# Reading a nanobody interface through its substitutions

A loop tryptophan, offering both a broad ring for packing and an NH for hydrogen bonding, marks this site on a pyridoxamine 5'-phosphate oxidase N-terminal domain-containing protein from unclassified Chloroflexota. The binder is a 115-residue nanobody.

Target sequence: MSDAEKREEFLKQGNVAVLATVDTKGRAHAAPIWYLYEGGQFIMATGRGSQKHKNVEAHPDVTLVVDDRTVPYYAVMARGRVEIGPRLTEEERTRMAVRYLGEELGRTYIARTQGENSVSIRLRPRKIIEYSGRAGRREGG

Starting nanobody: QVQLQESGGGLVQAGGSLRLSCAVSGITSSDAIMYWYRQAPGKQRELVAIIFPDGDTYYADSAKGRFTISRDNTKNTVYLQMDNLKPEDTAVYYCNAIYDFSMYWGQGTQVTVSS

Computed backbone of the complex, before any changes:
């Protein structure tokens, strides 16, 4: 399996990502975030007026980190400029919720959180960096 | 940072009761959907109960009538009252939060129900 195919398969596993942003005072901010990955694009959402929203509105260059914290460690860092858009469609919202919460909890979540005041954050990376756990495992000496 | 810390687990005789606590920090628990999962050895994780920001609740069939989820906003703490416990309730119980398009997970507390 090619490195690109391995990366694609990993990104479909639904690990919770960390979105790294810069706040309006120039300080680093990192927060967990769900994503959908399709067509080379990361699709995310956040509450309107949230810290994530404010940060990306002011500074749209971000890094998204998706990692597997079990040995052997693996991580994908996707860097680029995000586009802020309307809230996720109901189809996107449902796919995201079911992916991270499973069918029962996911559908309950969707039924009870209708009308969320949110925005989408869409990232088509300009650069992708991968980190392999082989480097981490060889510290031993 | 959001942290969820469970406590209140232990060993109890069948028919007994336990109250689990989930201390929440980094967010206000009434701004999140708070829920309990449990996982017994060799089994899939199983949803137990949910409390929503407005105070409404949901219970899995296995918990209905025996378990009660509640929240104390002054202590930023979520509870799971478990009554009439059965050996099949033996599991690690996890407190969880859904907040701002992400989720958070506690480390779990062991509940063991002896016959």
């Amino acid at each position: 399996m090619s490195d690109a195919e391995k990366r694609e398969e990993f990104l479909k596993q639904g690990n919770v990502a960390v979105l790294a942003t810069v706040d309006t005072k120039g300080r680093a901010h990192a927060a967990p975030i769900w994503y959908l990955y399709e067509g080379g694009q990361f699709i995310m959402a956040t509450g309107r007026g949230s810290q994530k929203h404010k940060n990306v509105e002011a500074h749209p260059d971000v890094t998204l980190v998706v990692d597997d914290r079990t040995v052997p460690y693996y991580a994908v860092m996707a860097r680029g400029r995000v586009e802020i858009g309307p809230r996720l469609t109901e189809e996107e919202r449902t796919r995201m919720a079911v992916r991270y919460l499973g069918e029962e909890l996911g559908r309950t979540y969707i039924a009870r959180t209708q009308g969320e005041n949110s925005v989408s954050i869409r990232l088509r990376p300009r650069k992708i960096i991968e980190y392999s756990g082989r480097a981490g495992r060889r510290e031993g000496g | 940072q959001v942290q969820l810390q469970e406590s209140g687990g232990g060993l109890v005789q069948a028919g007994g009761s336990l109250r689990l606590s989930c201390a929440v920090s980094g967010i206000t628990s009434s701004d999140a959907i708070m829920y309990w999962y449990r996982q017994a050895p060799g089994k899939q994780r199983e949803l137990v109960a949910i409390i929503f920001p407005d105070g409404d609740t949901y219970y899995a069939d296995s918990a209905k009538g025996r378990f009660t989820i509640s929240r104390d906003n002054t202590k930023n703490t979520v509870y799971l009252q478990m009554d009439n416990l059965k050996p099949e309730d033996t599991a690690v119980y996890y407190c969880n939060a859904i907040y701002d398009f992400s989720m958070y997970w506690g480390q779990g507390t062991q509940v063991t129900v002896s016959s």

Numbering runs sequentially along each chain, with no antibody scheme, making that tryptophan target W34. All structures here are computational predictions, and each outcome is calculated from the modelled interface rather than measured.

## Step 1: S102A

Problem: What happens when the binder's S102, in CDR3, becomes alanine?

Solution: The calculation is indifferent, and the starting design remains the running best. Alanine rests against target P32 as serine does, suggesting that the hydroxyl adds little at this stage. Binder M103 loses contact with target V16 at no evident cost.

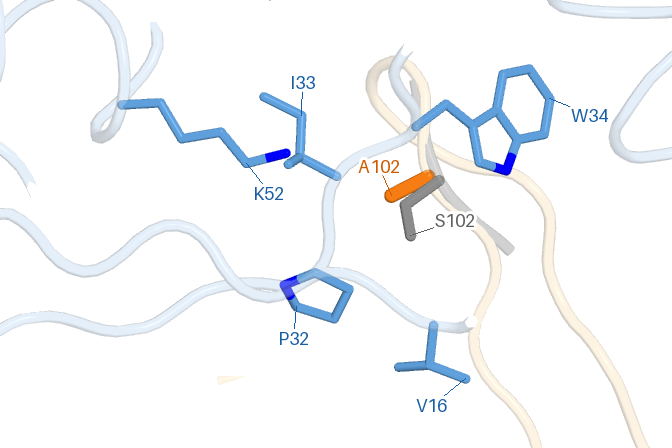
S102A, with the old side chain gray, the new one orange, and target V16, P32, I33, W34 and K52 blue. Throughout, dashed lines are the polar contacts of just the one model drawn; the discussion ignores those that don't recur across predictions.

## Step 2: S102F

Problem: How does phenylalanine fare at the same position?

Solution: It is disfavored by the calculation. The ring adds target V16 and W34 to the P32 contact, and binder L47 and I50 gain contacts too. However, binder I98 leaves target W34, M103 leaves target V16, and D100 loses its backbone hydrogen bond to target K52. The bulk probably displaces its CDR3 neighbors.

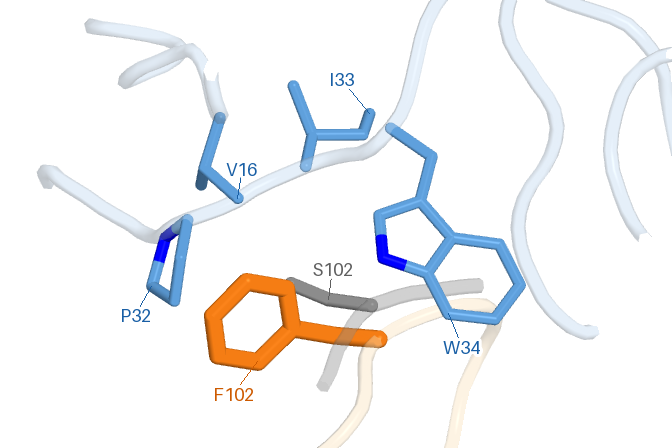
S102F beside target V16, P32, I33 and W34.

## Step 3: D100N

Problem: What if CDR3's D100 becomes asparagine?

Solution: The calculation strongly disfavors it. Aspartate forms a salt bridge with target K52 and hydrogen bonds with target T46, K52 and the G47 backbone. The variant cannot be placed reliably. Since asparagine has nearly the same shape, the lost charge is the likely cause.

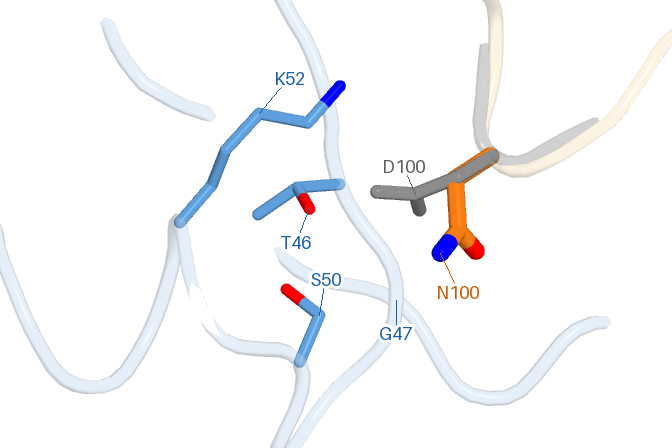
D100N laid onto the earlier design's pose, near target T46, G47, S50 and K52.

## Step 4: I98L

Problem: What comes of exchanging I98, in CDR3, for its isomer leucine?

Solution: This substitution is heavily disfavored. Isoleucine nestles among target W34, L101, L105 and Y109, whereas leucine yields no dependable model of the complex. Both are hydrophobic, so the patch may be sensitive to where the side chain branches.

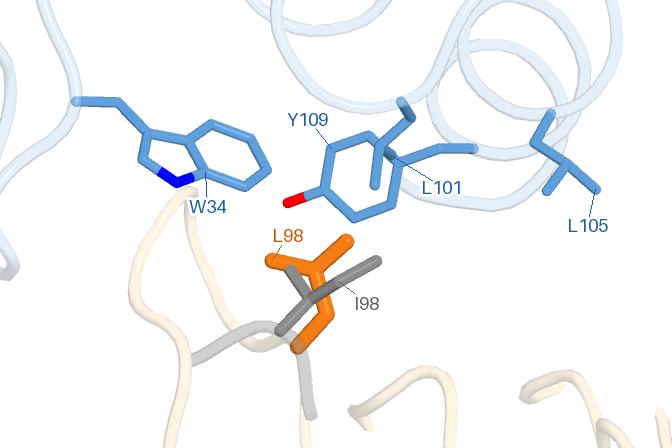
I98L among target W34, L101, L105 and Y109.

## Step 5: S102M

Problem: How does flexible methionine do in place of the binder's S102?

Solution: Methionine is strongly disfavored by the calculation. Serine lies against target P32, but the variant's placement is too uncertain to assign contacts. With alanine tolerated and both larger residues disfavored, room seems limited, though size alone cannot explain why methionine fares worse than phenylalanine.

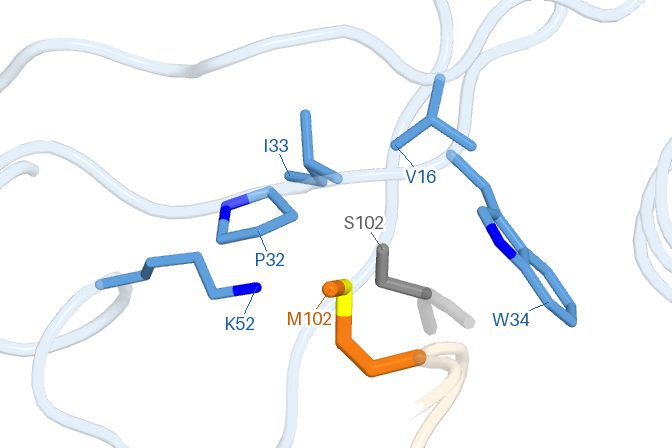
S102M near target V16, P32, I33, W34 and K52.

## Step 6: F52L

Problem: What follows when F52, in CDR2, becomes leucine?

Solution: Neither version is clearly favored, so phenylalanine stays. Its ring lies against T108 and R112 on a target helix, while leucine meets only R112. An aromatic ring is apparently optional here.

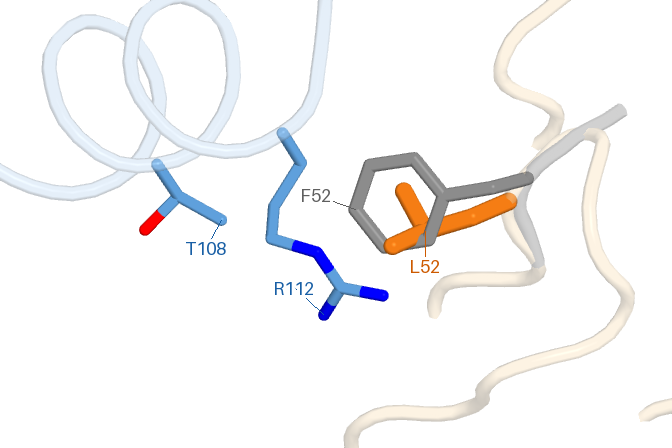
F52L beside target T108 and R112.

## Step 7: D100L

Problem: What does leucine do in place of the binder's D100?

Solution: It is disfavored by a wide margin, and no trustworthy pose emerges. Leucine's side chain can neither pair with target K52 nor hydrogen bond to target T46 and G47. Together with asparagine's result, this points to a need for the carboxylate.

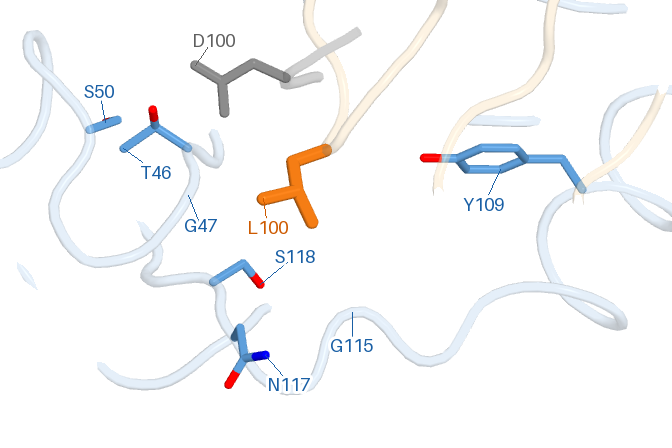
D100L with nearby target residues, including T46, G47, S50 and S118.

## Step 8: F101L

Problem: How does the design respond when CDR3's F101 becomes leucine?

Solution: The calculation disfavors this sharply. F101 pairs its backbone with that of target W34 and settles against target A45, T46 and S118. The variant has no reliable pose, perhaps because the ring helps hold the backbone pairing in place.

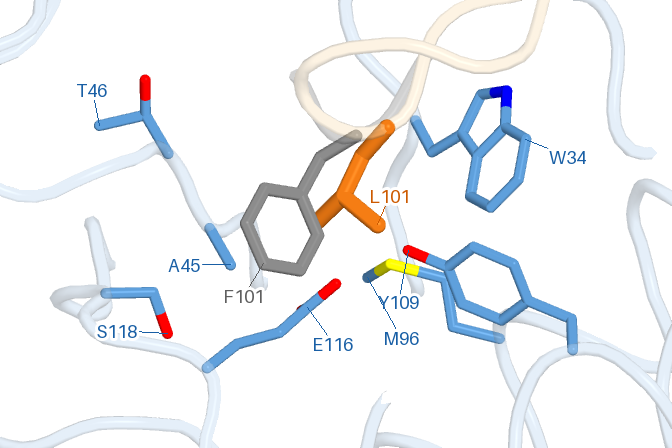
F101L amid target residues including W34, A45, T46 and S118.

## Step 9: P53R

Problem: What if arginine replaces P53 in CDR2?

Solution: P53R is favored by the calculation and joins the running best. Neither proline nor arginine touches the target consistently, so the contacts leave this gain unexplained.

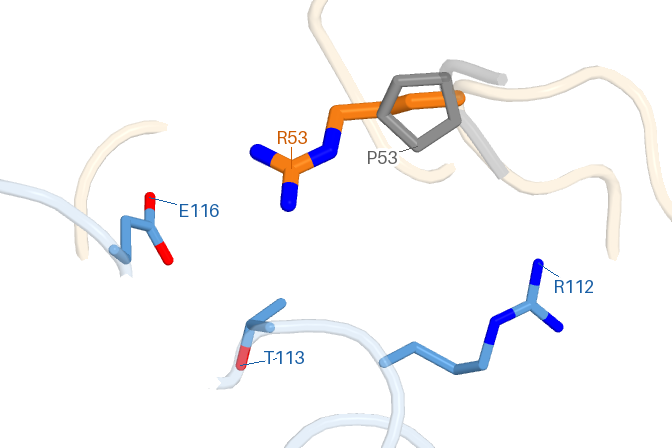
P53R with target R112, T113 and E116.

## Step 10: I33R

Problem: With P53R carried forward, what happens when the binder's I33, in CDR1, becomes arginine?

Solution: The change is strongly disfavored. Isoleucine leans on target Y109, while the arginine variant cannot be positioned with confidence. A long, charged side chain may suit this hydrophobic contact poorly, especially with target R112 nearby.

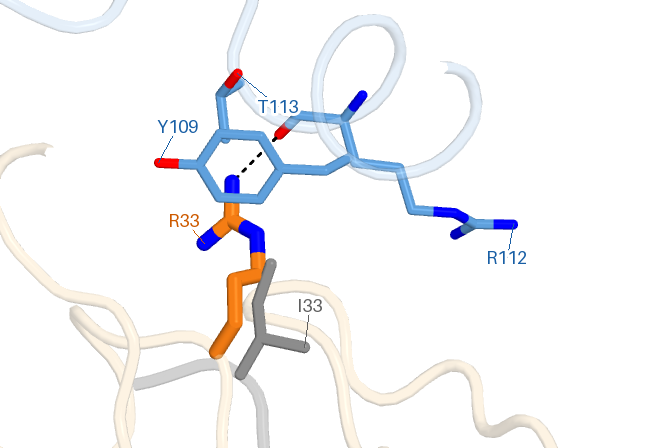
Binder I33R near target Y109, R112 and T113.

## Step 11: M103W

Problem: How does tryptophan compare with M103 in CDR3?

Solution: The calculation heavily disfavors tryptophan. Methionine touches target V16, W34 and Y100, and the new ring keeps the latter two while trading V16 for target L101. That exchange hardly explains so large a drop, though a rigid, bulky ring may fit awkwardly.

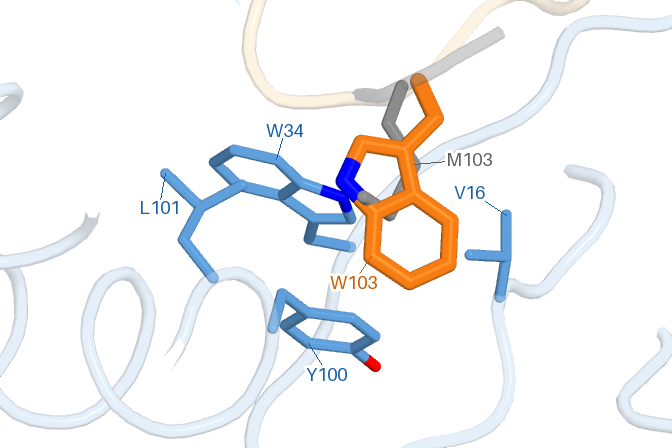
M103W beside target V16, W34, Y100 and L101.

## Step 12: F52G

Problem: What results from replacing the binder's F52 with glycine?

Solution: Glycine is disfavored. Packing against target T108 and R112 dwindles to a glancing contact with R112. Given that leucine is tolerated, the position seems to need some hydrophobic bulk against that arginine.

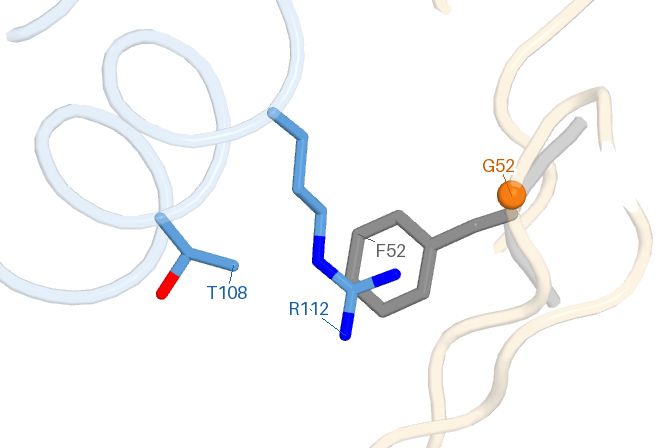
F52G with target T108 and R112.

## Step 13: M103T

Problem: What if the binder's M103 becomes threonine?

Solution: The calculation favors M103T, which joins P53R in the running best. Methionine's packing on target V16, W34 and Y100 gives way to a hydrogen bond with W34, suggesting that a small polar group suits this spot better than bulk.

Other shifts may also matter. Binder R53 gains a hydrogen bond to the backbone of target R112, while binder Y35 parts from target L105 and binder Y58 loses its hydrogen bond to target E104.

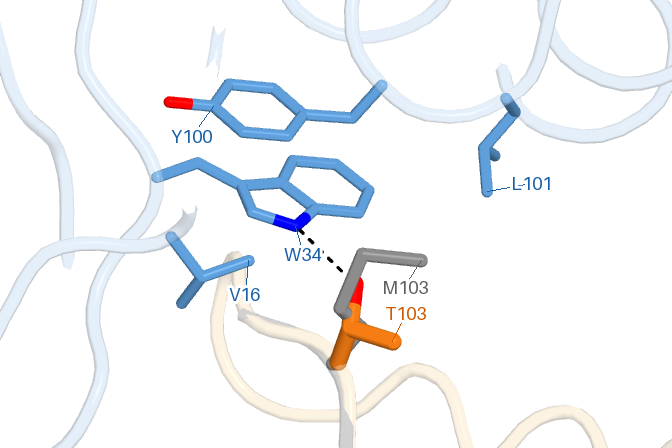
M103T beside target V16, W34, Y100 and L101.

## Step 14: F101Y

Problem: What is the effect of turning the binder's F101 into tyrosine?

Solution: The calculation finds the two about level, and phenylalanine is retained. Tyrosine keeps the backbone bond to target W34 and the packing on target A45, E116 and S118. It trades target T46 for M96 and adds hydrogen bonds to target R93 and E116. These may only repay the cost of stripping water from the hydroxyl.

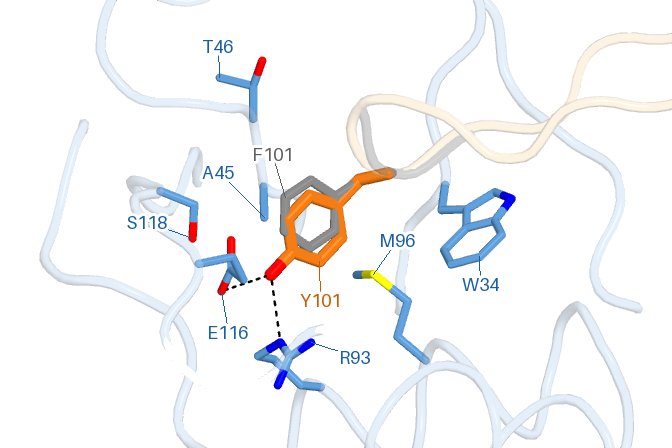
F101Y among target W34, A45, T46, R93, M96, E116 and S118.

## Step 15: D54N

Problem: How does asparagine fare in place of D54 in CDR2?

Solution: It is neither favored nor disfavored, so aspartate stays. The salt bridge to target R112 fades to a faint contact, and binder F101 loses touch with target E116. The bridge may be dispensable because binder D56 also pairs with R112.

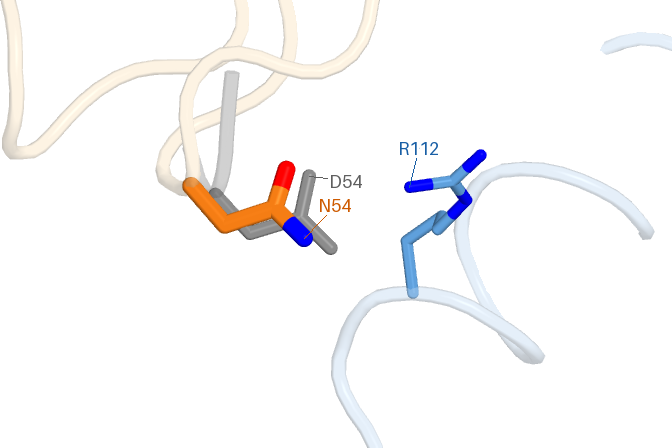
D54N next to target R112.

## The resulting design

The overall best carries P53R and M103T. It is favored over the start by the calculation, and its interface is confidently predicted.

Final nanobody: QVQLQESGGGLVQAGGSLRLSCAVSGITSSDAIMYWYRQAPGKQRELVAIIFRDGDTYYADSAKGRFTISRDNTKNTVYLQMDNLKPEDTAVYYCNAIYDFSTYWGQGTQVTVSS

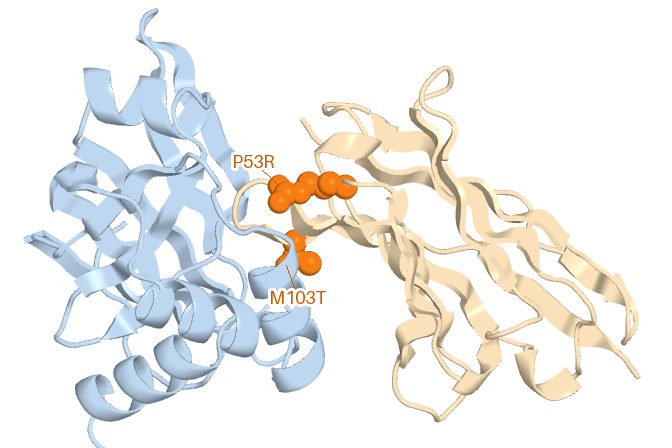
The whole final complex, with the target pale blue, the binder pale orange, and the side chains from P53R and M103T as orange spheres.

## What this target wants from a binder

The predictions favor an interface carried by CDR3: isoleucine at 98 in the hydrophobic patch beside target W34, aspartate at 100 facing target K52, and phenylalanine or tyrosine at 101. They prefer a small residue at binder position 102, where the final serine hydrogen bonds to the backbone of target P32 and I33, and threonine at binder position 103 to bond with target W34.

Outside CDR3, they favor keeping binder I33 against target Y109 and phenylalanine or leucine at binder position 52 against target R112. Arginine is preferred to proline at binder position 53, while the charge at 54 appears optional.

For predicted binding, the binder changes to avoid are neutralizing D100, substituting leucine at 98 or 101, enlarging 102 or 103, placing arginine at 33 and stripping the side chain from 52. Extra contacts alone do not ensure a better prediction.